# Designing a minibinder against a DUF2023 protein

The starting design was a 64-residue minibinder built from β-strands and a helix, and it could not be placed on its target with any certainty. That target was a DUF2023 domain-containing protein from Azomonas macrocytogenes, possibly a single domain of it. All structures and binding changes described here were computed, and none was checked by experiment.

Target: MAQSTYQVKPPAVACFGQYLYEYRKGVRQLFMLTMSPNEAQGMKKRLERESIDCHIQEICPTKVNLYFGRTSCVEVVRAIVNKPLYELTSEEDFILGTLLGYDIQQQCLRFLTRTGRQSQERMVIH

Starting binder: MEVWLRYIPIRAKVPSGKEVERPVMVIIDAKTGEVLSAEIQGEIEFDMDNPEERKLIEDAVARN

The two are predicted to dock like this:
């Protein structure tokens, strides 16, 4: 599986500051960032200084997912993200997507698709 | 603009080397049928200007 080098995701460091701002304003309660293990350790130290709960999930030796936010949300992450994300049940997947604040219409269609009830949805985008 | 939102399965190799079926979210122009974008949320954004990636997605759409 090869990823295109043309699609560059924003650096985790740049996203982290914005997510902390959103957290403190109460906009979202749980966040996920993909980064290197070294970056995650640095961000974990910052989160600890600010008394914000987090959980680190190893994806591979060079990549981890850092989840952070309200303690209750992070505890749910610990309970279901104890396995690779592709092994989540449809229900666990839906819970996680909803907690992360992903678009509800997209999460519902994803759930319906995974459970064999719907395969597409018509939308209007800007 | 009107689009179709679809989740279609694509076999992909995860970092461990294992091949798994991953749901790819695909946005399709409802008028022309053109694939506008494709991604695995939180992981991969496919480059529709890359011919190999475009073919991968289009083949998967056609199979489903």
């Amino acid at each position: 599986m090869a990823q295109s080098t043309y699609q560059v995701k924003p650096p985790a460091v740049a996203c982290f500051g914005q997510y902390l701002y959103e957290y403190r304003k109460g906009v979202r309660q749980l966040f996920m960032l993909t980064m290197s293990p070294n970056e995650a350790q640095g961000m974990k130290k910052r989160l600890e200084r600010e008394s914000i709960d987090c959980h680190i999930q190893e994806i591979c030796p060079t990549k981890v997912n850092l989840y952070f936010g309200r303690t209750s949300c992070v505890e749910v992450v610990r309970a279901i993200v104890n396995k690779p994300l592709y092994e989540l049940t449809s229900e666990e997947d839906f819970i996680l997507g909803t907690l992360l604040g992903y678009d509800i219409q997209q999460q519902c269609l994803r759930f319906l698709t995974r459970t064999g009830r719907q395969s597409q949805e018509r939308m209007v985008i800007h | 603009m009107e689009v179709w939102l679809r989740y279609i399965p694509i076999r992909a190799k995860v970092p461990s080397g294992k091949e798994v079926e991953r749901p790819v979210m695909v946005i399709i122009d409802a008028k022309t049928g053109e694939v506008l974008s494709a991604e695995i949320q939180g992981e991969i954004e496919f480059d529709m200007d890359n011919p190999e990636e475009r073919k991968l997605i289009e083949d998967a759409v056609a199979r489903n």

Each mutant was made from the best design so far, called the template, and compared with it. Mutations always refer to the binder.

## The binder's first strand and other sites

Per the model, K13Y, M25D and E53D together probably lowered affinity. They replaced a first-strand lysine with an aromatic ring, put a charge in place of a second-strand methionine, and shortened an acidic side chain in the helix. Neither design docked reliably, so contacts could not explain the loss.

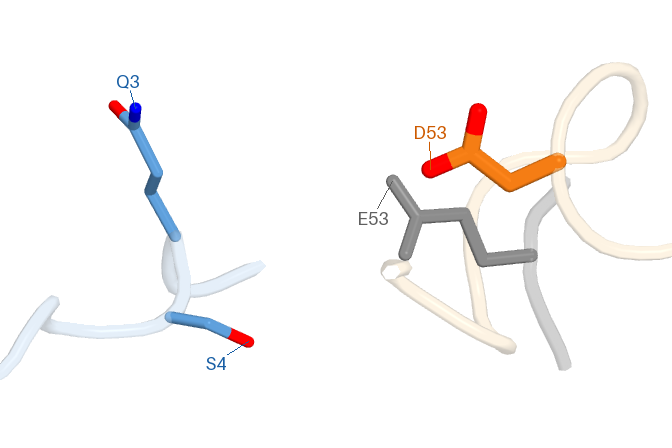
E53D near target Gln3 and Ser4, with the old side chain in gray, the new one in orange and target residues in blue. Throughout, dashed lines are the polar contacts of just the one model drawn; the text counts only contacts that most of the models share.

Following W4A, the binder was predicted to bind more weakly. A large aromatic side chain on the first strand shrank to a methyl group, and the binder's placement remained uncertain.

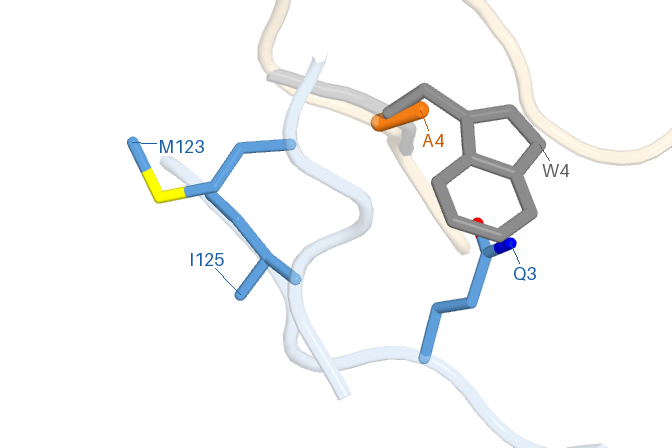
W4A near target Gln3, Met123 and Ile125, with the old binder laid onto the new pose.

The W4K mutant was also judged worse in the modelling, again without a dependable pose. Neither a small residue nor a long, charged one replaced tryptophan, suggesting that its broad ring mattered.

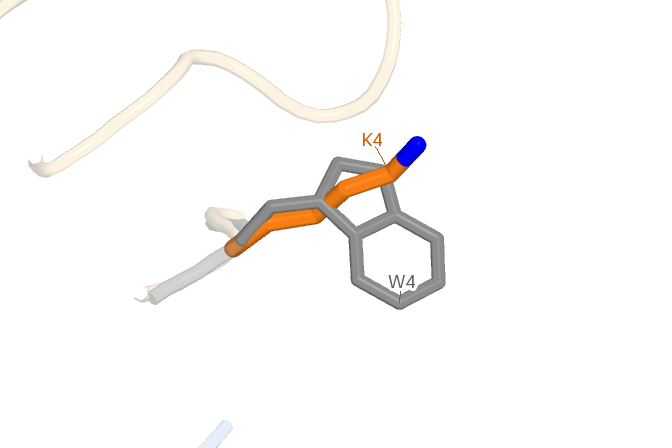
W4K, with the old binder laid onto the new pose and no target residue close enough to draw.

The computed outcome of L5N, V14L and P15Y was negative for binding. First-strand position 5 became polar, position 14 grew, and the adjacent loop lost a rigid proline. With no settled complex, their effects could not be separated.

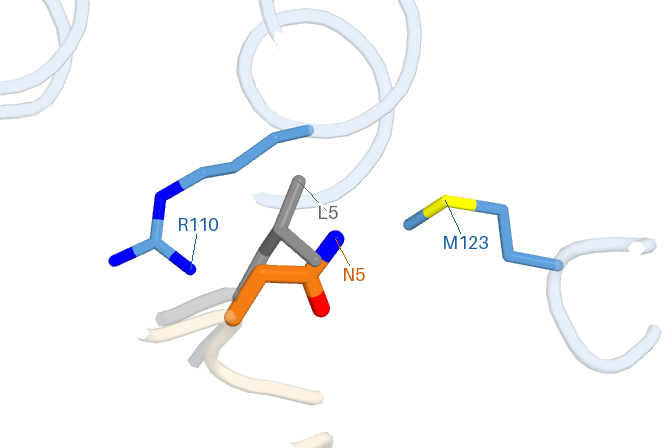
L5N near target Arg110 and Met123, with the old binder laid onto the new pose.

L5A alone likely made a poorer binder than the template. The pose was still unresolved, but trimming leucine may have removed useful hydrophobic surface or weakened the strand, which alanine favors less.

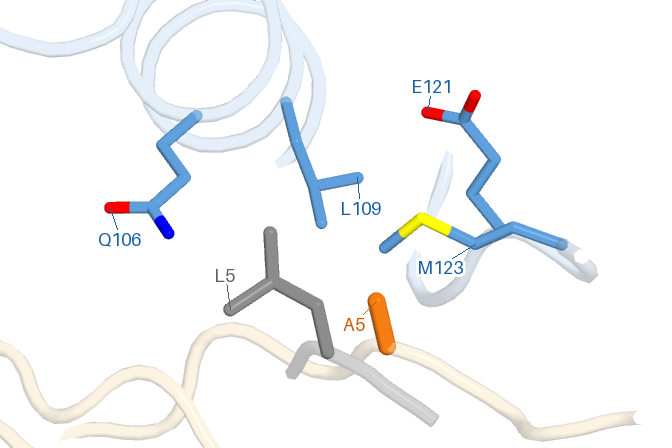
L5A with target Gln106, Leu109, Glu121 and Met123.

Against the target, R6L was predicted to perform worse than the template. It exchanged a long, positive first-strand side chain for a hydrophobic one, and there were no trustworthy contacts to interpret.

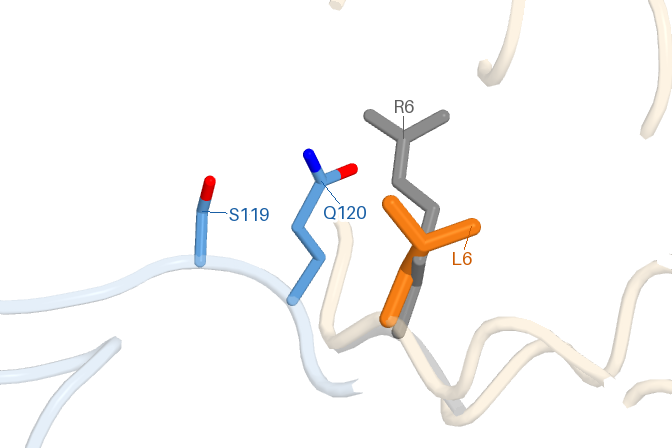
R6L with target Ser119 and Gln120.

V3F probably reduced affinity, according to the model. Valine's compact, branched shape suits a β-strand, and phenylalanine may have been too bulky here, although the uncertain docking left that untested.

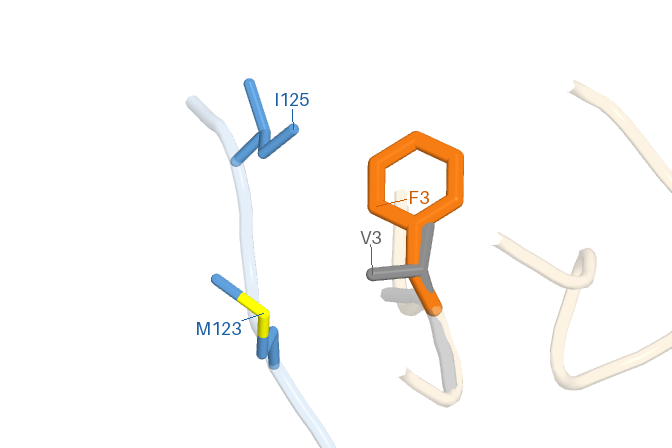
V3F with target Met123 and Ile125.

With V3W, L5W and E53H, the binder was expected to bind more weakly. Two large rings went onto the same face of the first strand, and the helix lost a negative charge. This mutant had no clear placement either, so the starting design remained the template.

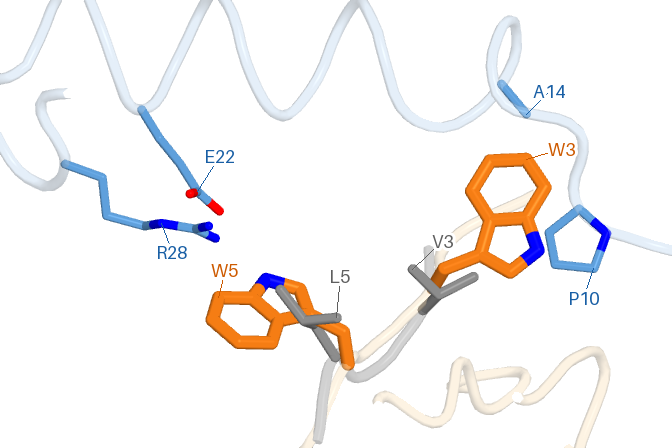
L5W and V3W near target Pro10, Ala14, Glu22 and Arg28, with the old binder laid onto the new pose.

## The binder's helix, loop and sheet

The L56Y mutant was judged better in predicted binding and became the template. The binder now docked in a definable way, yet its new helix tyrosine made no persistent contact with the target. The benefit may have been indirect, perhaps through the binder's own packing.

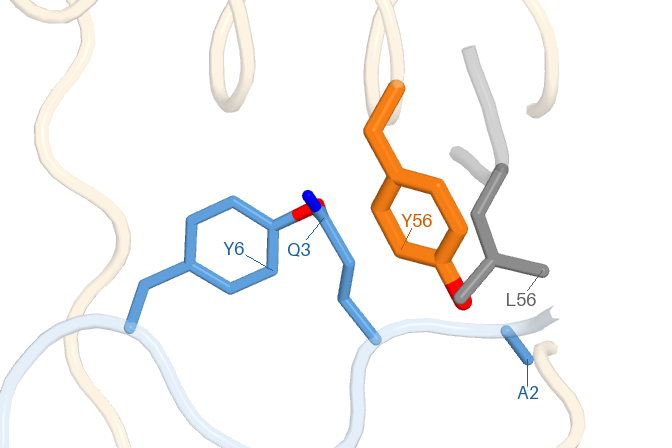
L56Y with target Ala2, Gln3 and Tyr6.

The computed effect of A30V on binding was flat, and it was not kept. The binder's loop alanine had made no lasting contact, and the larger valine only grazed target Arg122.

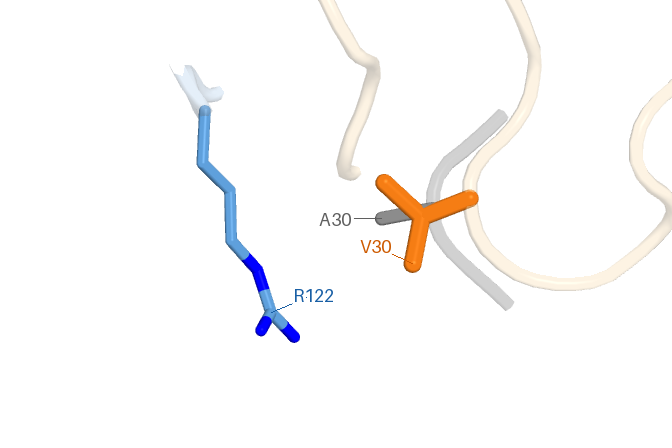
A30V with target Arg122.

I10F was likely on par with the template and was also set aside. Neither side chain at this first-strand position held on to the target. Elsewhere, binder Glu45 gained a backbone hydrogen bond with target Gln7, while binder Glu53 settled against target Thr5 and hydrogen-bonded to the backbone of target Tyr6, all without a clear predicted benefit.

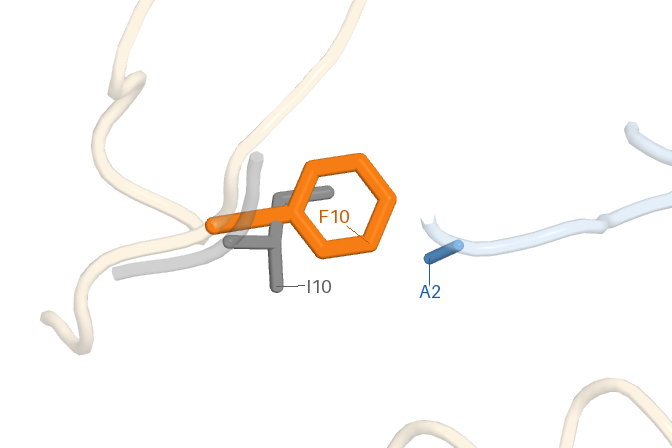
I10F with target Ala2.

## The target's helix and N-terminal loop

The mutant combining Y7F, I10F and A30V was predicted to perform far better than the template and replaced it. Binder Tyr7, on the first strand, had lain against target helix residues Gln106, Leu109, Arg110 and Thr113 and hydrogen-bonded to the Gln106 backbone. Phenylalanine gave up that bond but kept the packing, so the hydroxyl appeared dispensable. Binder Val30 now rested on target Arg122, and binder Glu53 gained packing and a hydrogen bond with target Thr5. Binder Phe10 still had no stable target contact.

I10F and A30V had each been neutral alone, which made Y7F a plausible contributor. It was never tested alone, however, and the gain may have required the combination.

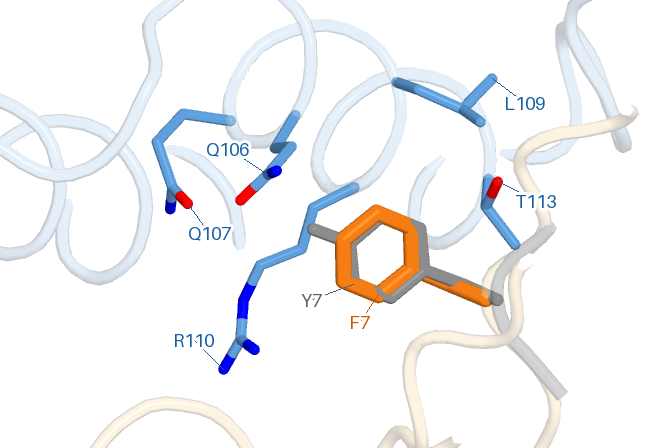
Y7F with target Gln106, Gln107, Leu109, Arg110 and Thr113.

Per the model, E53R probably cut affinity sharply. The binder's helix glutamate had packed against and hydrogen-bonded to target Thr5, whereas arginine found no regular partner and the pose shifted. Binder Phe7 left target Gln106, and binder Gln41 lost its hydrogen bonds to target Gln106 and Arg110. Binder Arg22 also came close to target Arg110, bringing like charges together.

A new backbone bond from binder Phe7 to target Ser119, and packing of binder Gln41 on target Arg110, did not compensate. Glutamate's reach and ability to accept hydrogen bonds may have helped hold the whole binder in position.

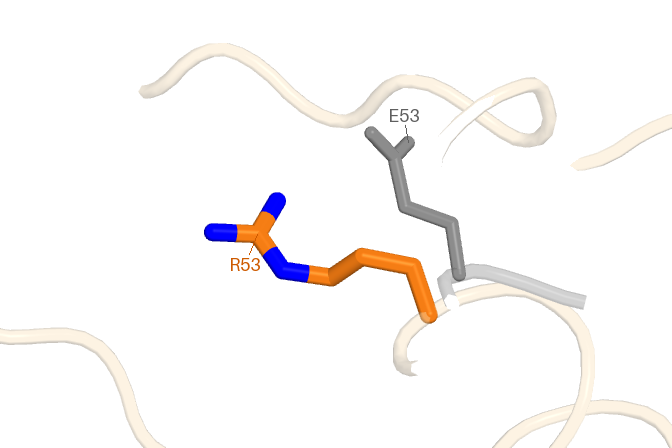
E53R, with the old binder laid onto the new pose and no target residue close enough to draw.

## The target's C-terminal strand

After M1L, V3Q and R6Y, the binder was predicted to bind much more weakly. In the template, binder Met1 and Val3 formed backbone hydrogen bonds with target Ile125 and Met123, respectively, pairing the two strands. Both side chains lay on target Ile125, with Val3 also covering Met123, while binder Arg6 leaned on target Gln120.

The mutant no longer docked reliably. Polar glutamine seemed a poor match for that hydrophobic patch, but none of these mutations was isolated.

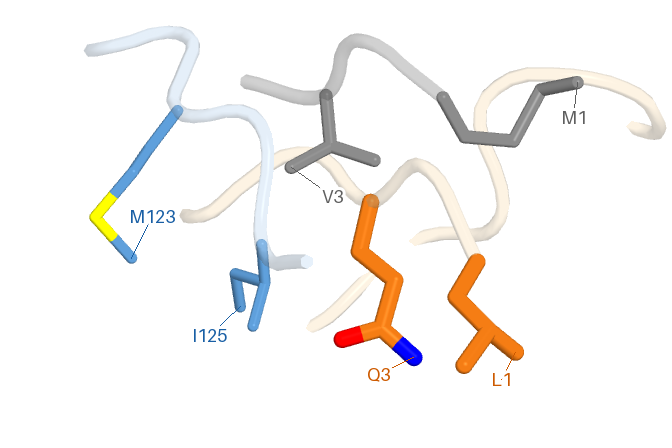
V3Q and M1L with target Met123 and Ile125.

## The target's helix and the binder's sheet

The F7D mutant was judged far worse in computed binding. The binder's ring had covered target Gln106, Leu109, Arg110 and Thr113, and with aspartate the pose became indeterminate. A short, charged side chain presumably could not replace that broad nonpolar surface, even with a target arginine nearby.

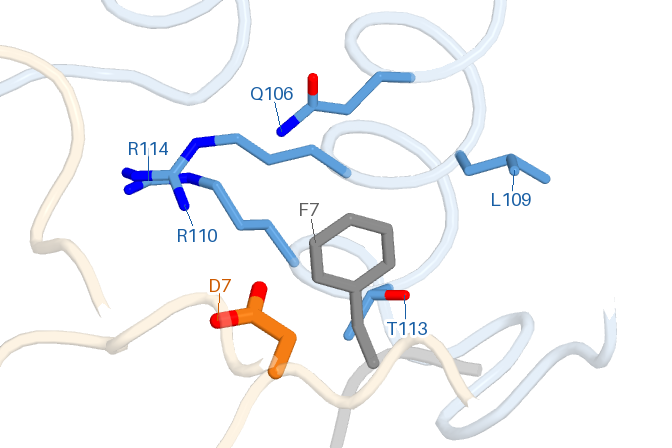
F7D with target Gln106, Leu109, Arg110, Thr113 and Arg114.

The computed outcome of E19I was positive for binding, and this mutant became the template. The glutamate on the binder's second strand had only brushed target Met1, and isoleucine made no consistent target contact. The interface offered no explanation, though isoleucine's preference for β-strands may have steadied the sheet.

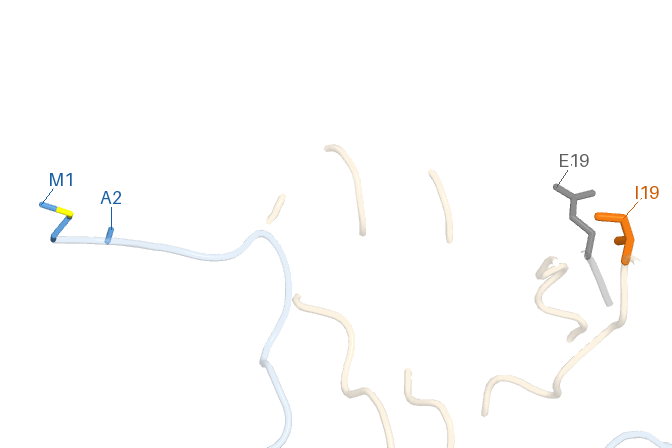
E19I with target Met1 and Ala2.

M25F likely gave a much poorer binder than the template and was rejected. Both side chains at this second-strand position packed against target Gln106, but in the mutant, binder Leu5 lost its contacts with target Gln106 and Leu109. The rigid ring may have crowded a junction that flexible methionine could share.

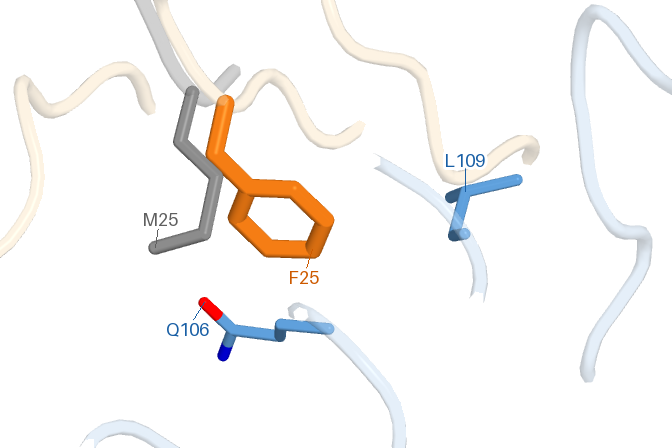
M25F with target Gln106 and Leu109.

## The resulting complex

The best design overall carried Y7F, I10F, E19I, A30V and L56Y. Its predicted binding was far better than that of the start, and its interface was modelled with confidence.

Final binder: MEVWLRFIPFRAKVPSGKIVERPVMVIIDVKTGEVLSAEIQGEIEFDMDNPEERKYIEDAVARN

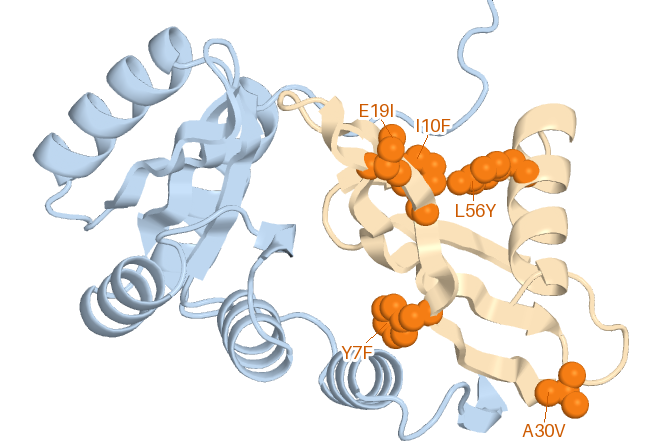
The final complex, with the target in pale blue, the binder in pale orange and side chains that differ from the start as orange spheres.

## What the predictions favor

The predictions favored an edge strand paired with the target's C-terminal strand, with binder Met1, Val3 and Leu5 making backbone hydrogen bonds to target Ile125, Met123 and Glu121. Moderately sized hydrophobic side chains suited these positions. Between them, binder Glu2 formed a salt bridge with target Arg122, and binder Trp4 spread over target Gln120, Glu121 and Arg122. Binder Arg6 and Val30 flanked this patch.

The target helix favored an aromatic ring at binder position 7, with Leu5 and a flexible Met25 sharing target Gln106. Binder Gln41 supplied the polar complement, hydrogen-bonding to target Gln106, Gln107 and Arg110.

At the target's N-terminal loop, the models favored binder Glu53 against target Thr5 and Tyr6, supported by binder Gly42, Ile44 and Glu45. Binder Val14 and Val20 added packing on target Tyr86, though neither was tested alone. Binder Tyr56 and Ile19 were worth keeping despite lacking persistent target contacts.

The predictions argued against phenylalanine at binder positions 3 and 25, aspartate at 7 and arginine at 53. They also disfavored replacing Trp4, trimming Leu5 or putting leucine at position 6, although those comparisons were made before the binder had a reliable pose.